Fitting a small binder to a MarR family regulator

A protein surface that mixes hydrocarbon with charge asks two things of a binder: cover the greasy parts, and give the polar groups partners to replace the water they lose. This site on a Streptomyces MarR family winged helix-turn-helix transcriptional regulator is such a surface, with leucines and alanines lying among arginines and glutamates. All structures and binding effects described here are computed, not measured.

The target sequence is: MQEKAREVVVEIDECVVFALGKAYQRAHGELKRRLRPLGLTVPQYSVLAGLWEQDGRTAAQLRERLVMDSATLTGVLDRLERSGLVVRSSDGRDRRLVRLRLTKAGTALREEVQRTVAELNAELLRLLPSQEAEPLRAALRTIAKGER

The starting minibinder, 68 residues long, is: VVLSARRLSNGNVLAILDDDRTGYQYMAILKGGRVTFYAPEAASDEDRRRYEPLAEEAARRVAREAAQ

Each step makes one or more swaps in the template, meaning the best binder so far.

Should M to V at position 27 be avoided? Yes, predicted binding drops sharply. M27, on the binder's third strand, rests against the target's A105 and L109, while the variant has no reliably modelled placement. Valine may be too short to reach this greasy patch.

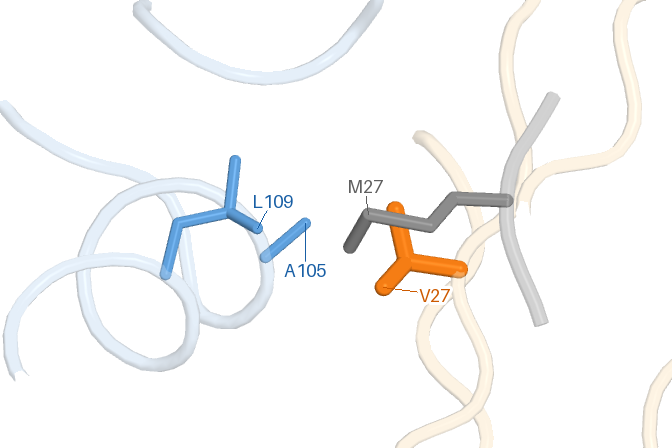
M to V at position 27 beside A105 and L109, with the old side chain gray, the new one orange and target residues blue. Dashes in these pictures mark polar contacts in a single prediction; the discussion ignores those that don't recur across predictions.

What is the net effect of T to Q at position 22 with G to E at position 23? A predicted loss. The binder's T22 makes a backbone hydrogen bond with target R82, which G23 just grazes. The variant cannot be placed with confidence, and neither swap can be blamed alone.

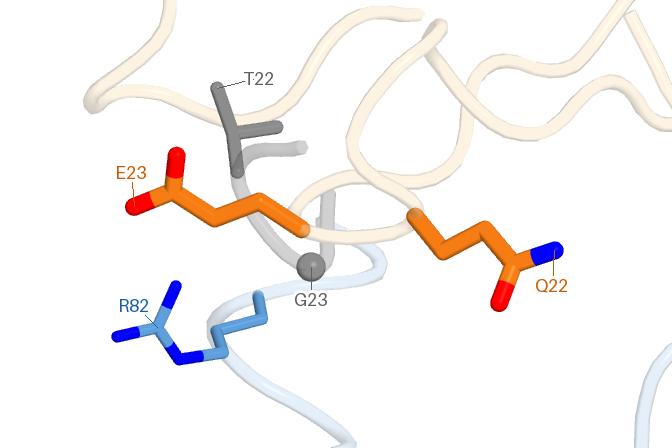
T to Q at position 22 and G to E at position 23 near target R82, laid onto the template's pose.

Would M to L at position 27 hurt binding? Yes, it is predicted to, though less than valine. The model again finds no dependable fit. Leucine is hydrophobic too, so the target's A105 and L109 may favor methionine's longer, unbranched shape.

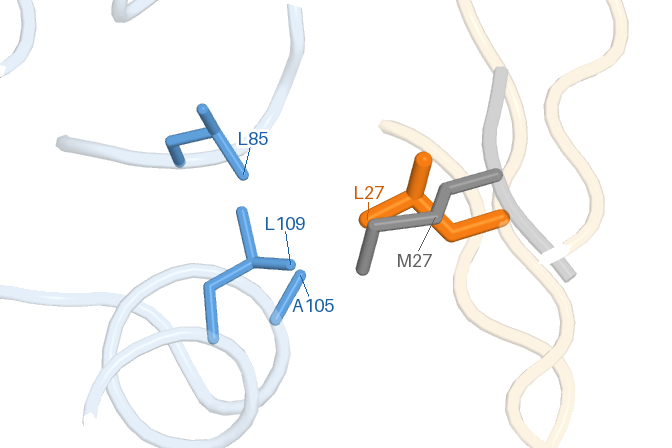
M to L at position 27, with target L85, A105 and L109.

Does S to Y at position 9 with T to Y at position 22 make a better binder? No, a far poorer one is predicted. These binder loop residues hydrogen bond to target R115 and R82, respectively. Bulky rings may be hard to accommodate, but the variant's placement is too uncertain to tell.

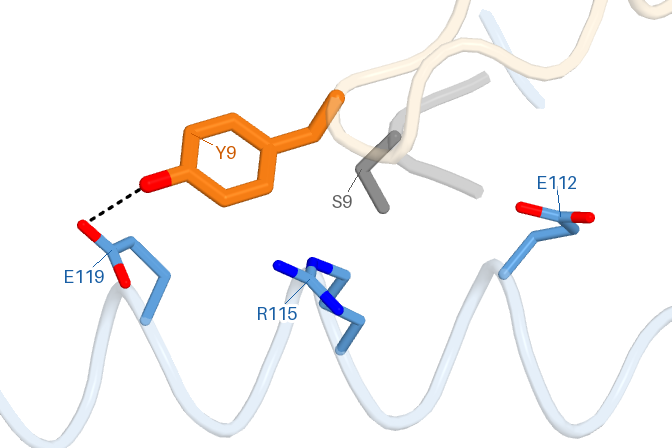
S to Y at position 9, with target E112, R115 and E119.

Is Y to F at position 24 a gain, a loss or neutral? Neutral in the prediction, so the starting design remains the template. Both rings lie against target R82, which suggests that tyrosine's hydroxyl adds little.

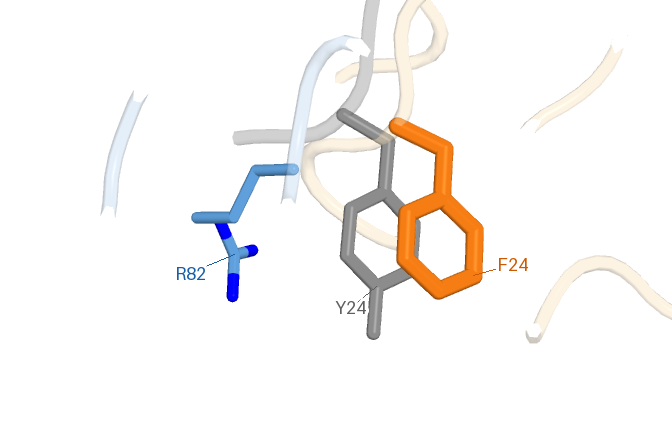
Y to F at position 24 beside target R82.

Is P to Q at position 40 a swap to avoid? Yes, computed binding falls steeply. The binder's P40 sits against target R82 and G84, and the variant has no trustworthy pose. Proline restricts the backbone and may hold this loop in shape.

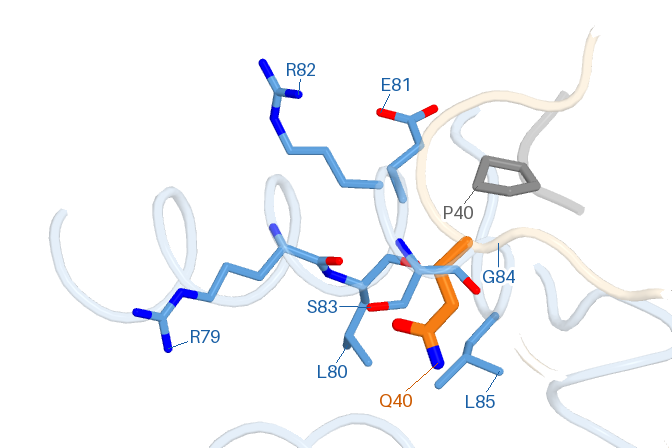
P to Q at position 40, laid onto the template's pose, with target residues R79 through L85.

What comes of R to N at position 6 with Q to R at position 25? A large predicted gain, and this becomes the template. Position 6, on the first strand, still touches target P37. R25 keeps glutamine's backbone-to-backbone hydrogen bond with target R82 and its contact with S83, and adds a hydrogen bond to the backbone of target G39. The binder's M27 also picks up target L85. These additions may outweigh bringing R25 near the target's positive R79, though neither swap is tested alone.

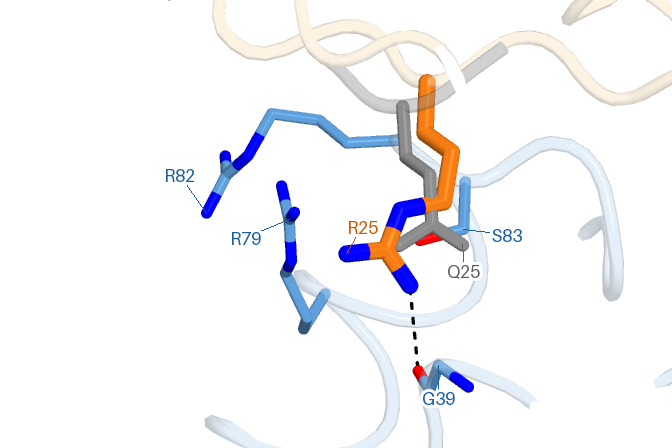
Q to R at position 25, with target G39, R79, R82 and S83.

Would R to S at position 25 with I to P at position 29 hurt? Yes, binding is expected to weaken. S25 hydrogen bonds to target R79 but gives up G39. The binder's M27 loses target L85, although its I16 gains target L38. Proline drops isoleucine's faint touch on target A108 and, lacking an amide hydrogen, may disturb the third strand.

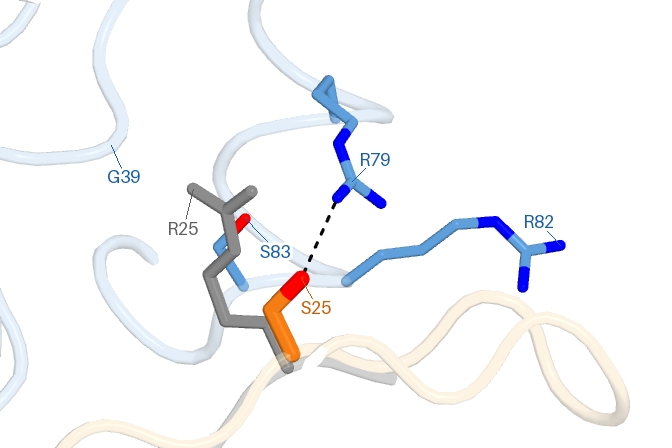
R to S at position 25, with target G39, R79, R82 and S83.

Is the binder better with N to R at position 10 and P to D at position 40? No, it is predicted to be much worse. N10 hydrogen bonds to target E112 and R115, whereas arginine loses those bonds and sets a like charge beside R115. D40 only skims target E81 and G84, and the binder's Y24 and R25 lose their hold on target R82.

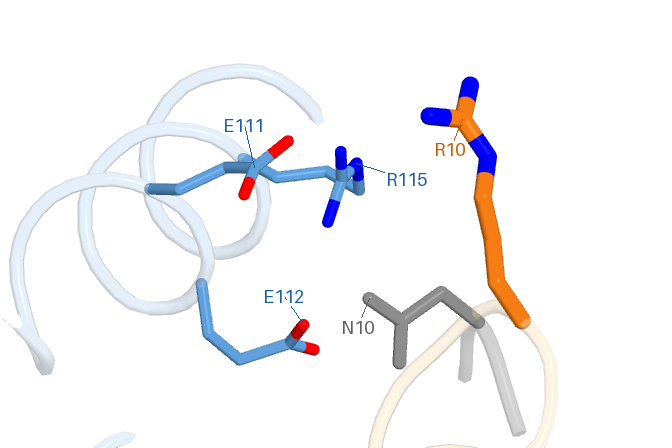
N to R at position 10, with target E111, E112 and R115.

Does E to V at position 41 count as a gain, a loss or neutral? A large computed loss. The binder's E41, in a loop, only brushes target V87, and valine makes no lasting contact. The contacts do not explain so large an effect.

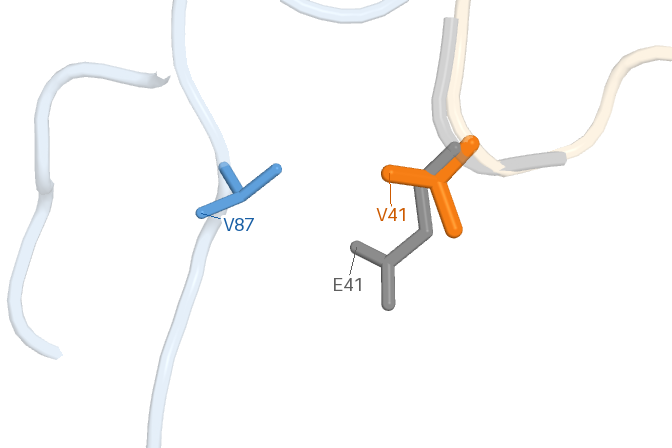
E to V at position 41 near target V87.

Should N to S at position 10 be avoided? No, it boosts predicted binding and joins the template. Serine keeps the hydrogen bond to target E112 and still leans on R115, though without bonding to it. The smaller side chain may suit the loop better, but the contacts alone do not explain the gain.

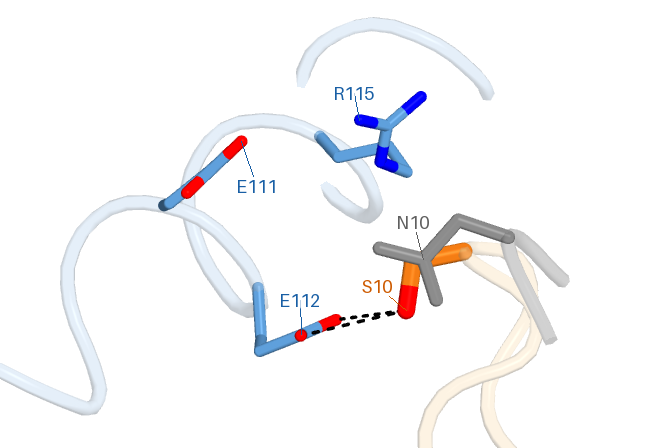
N to S at position 10, with target E111, E112 and R115.

What is the net effect of N to L at position 6 with L to Y at position 14? A heavy predicted loss. Position 6 stays against target P37, while Y14, on the second strand, extends leucine's contact with target L38 to L109 and E112. However, binder M27 loses target L85 and A105, and binder Y24 loses target R82. The larger ring may wedge the surfaces apart.

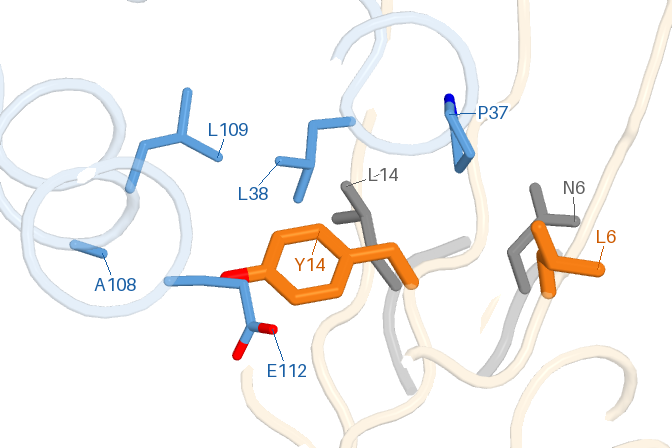
L to Y at position 14 and N to L at position 6, with target P37, L38, L109 and E112.

Would S to A at position 10 with K to Y at position 31 hurt? Yes, modelled binding suffers badly. Alanine lets go of target E112 and R115, and tyrosine trades lysine's salt bridge with target E111 for a hydrogen bond to the backbone of A108. The binder's S9 shifts from target E119 to E112 and R115, while its N12 loses target E112. The new bonds apparently do not compensate.

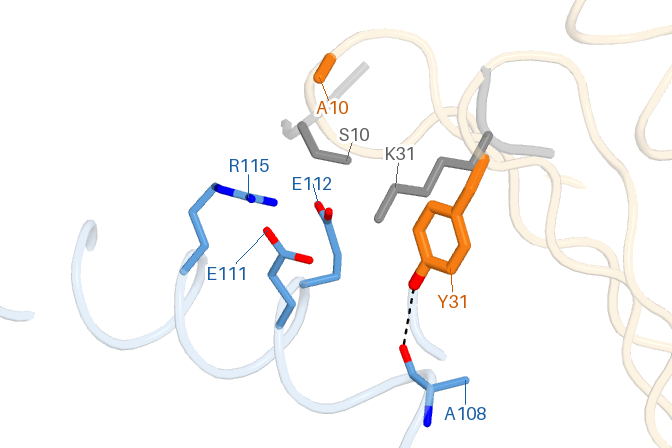
K to Y at position 31 and S to A at position 10, with target A108, E111, E112 and R115.

Does L to I at position 14 with I to Q at position 29 improve the binder? No, it is predicted to be on par, and the template stays. I14 meets target L38 more loosely, position 29 remains marginal near target A108, and binder M27 loses target L85. That last contact therefore seems dispensable here.

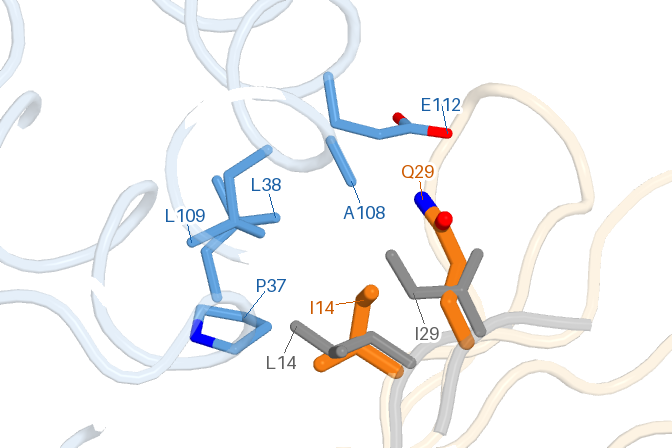
L to I at position 14 and I to Q at position 29, with target L38, A108, L109 and E112.

Is S to E at position 10 with I to V at position 29 a gain, a loss or neutral? A predicted loss. E10 gives up serine's bond to target E112, perhaps through charge repulsion, and valine loses isoleucine's light touch on target A108 and L109. The binder's S9 again switches partners, its N12 loses target E112, and its M27 leaves target A105.

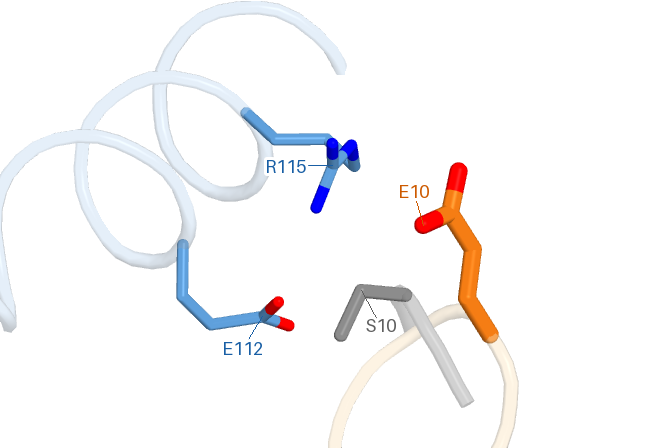
S to E at position 10, with target E112 and R115.

Should L to Y at position 8 with S to V at position 9 be avoided? Yes, expected binding drops sharply. Y8 keeps leucine's contacts with target L38 and E112 and adds a hydrogen bond to the backbone of P37. Valine's side chain cannot replace serine's bond to target E119, which may be part of the cost.

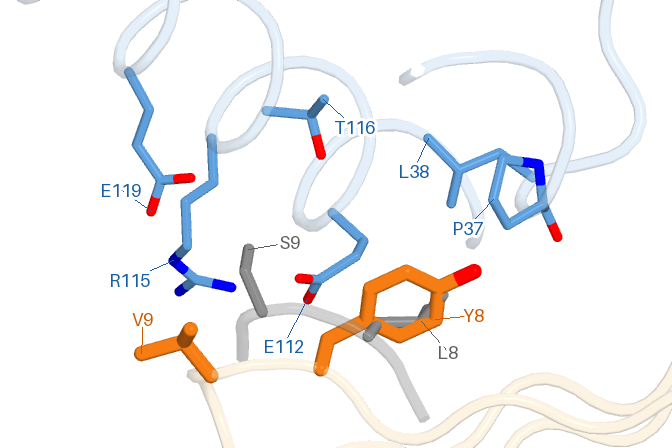
L to Y at position 8 and S to V at position 9, with target P37, L38, E112 and E119.

What is the net result of N to R at position 6 with Y to R at position 24? A loss in predicted binding. Position 6 touches target P37 either way, but R24 hardly meets target R82, where the ring lay. Repulsion between the arginines is plausible, though the swap at position 6 may contribute.

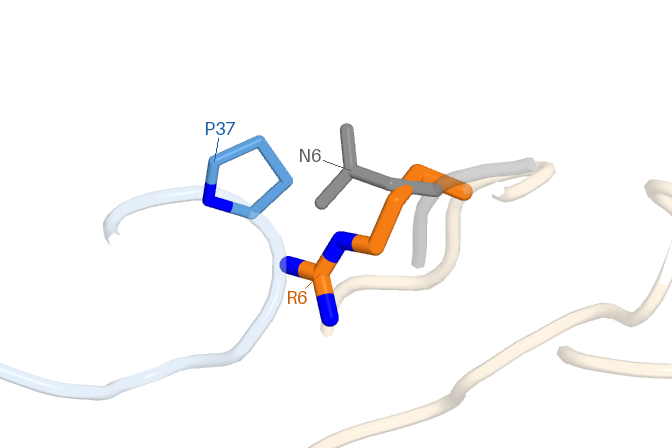
N to R at position 6 beside target P37.

The best design overall carries R to N at position 6, N to S at position 10 and Q to R at position 25. It is predicted to bind far better than the start, with a confidently modelled interface.

Its sequence is: VVLSANRLSSGNVLAILDDDRTGYRYMAILKGGRVTFYAPEAASDEDRRRYEPLAEEAARRVAREAAQ

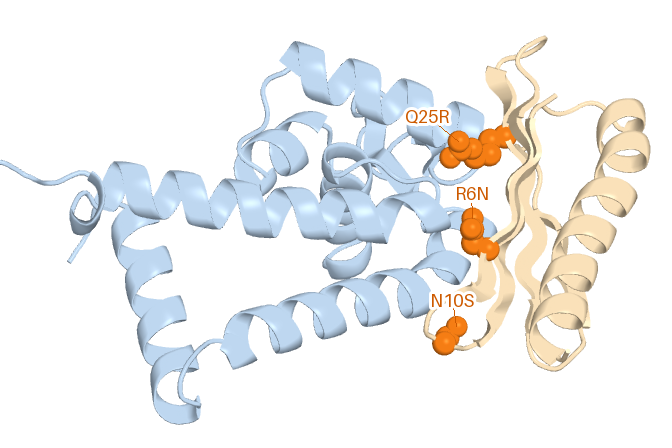
The final complex, with the target pale blue, the binder pale orange and side chains that differ from the start as orange spheres.

The predictions favor a hydrophobic center of well-fitted side chains: methionine at binder position 27 against target A105 and L109, and aliphatic residues at 8 and 14 beside target L38. The binder's Y38, never varied, covers target K104, A105 and A108. Around target R82 and G84, they favor an aromatic ring at 24, proline at 40 and backbone hydrogen bonds at 22 and 25. Arginine at 25, reaching target G39, does well in combination with asparagine at 6.

Along the target's charged helix, they favor small polar residues at binder positions 9 and 10 for target E119 and E112, and lysine at 31 for target E111. Glutamate at 41 is worth keeping, for unclear reasons. They disfavor valine or leucine at 27 and, on the weaker evidence of paired swaps, tyrosine at 8, 9 or 14, either charge at 10, and proline at 29.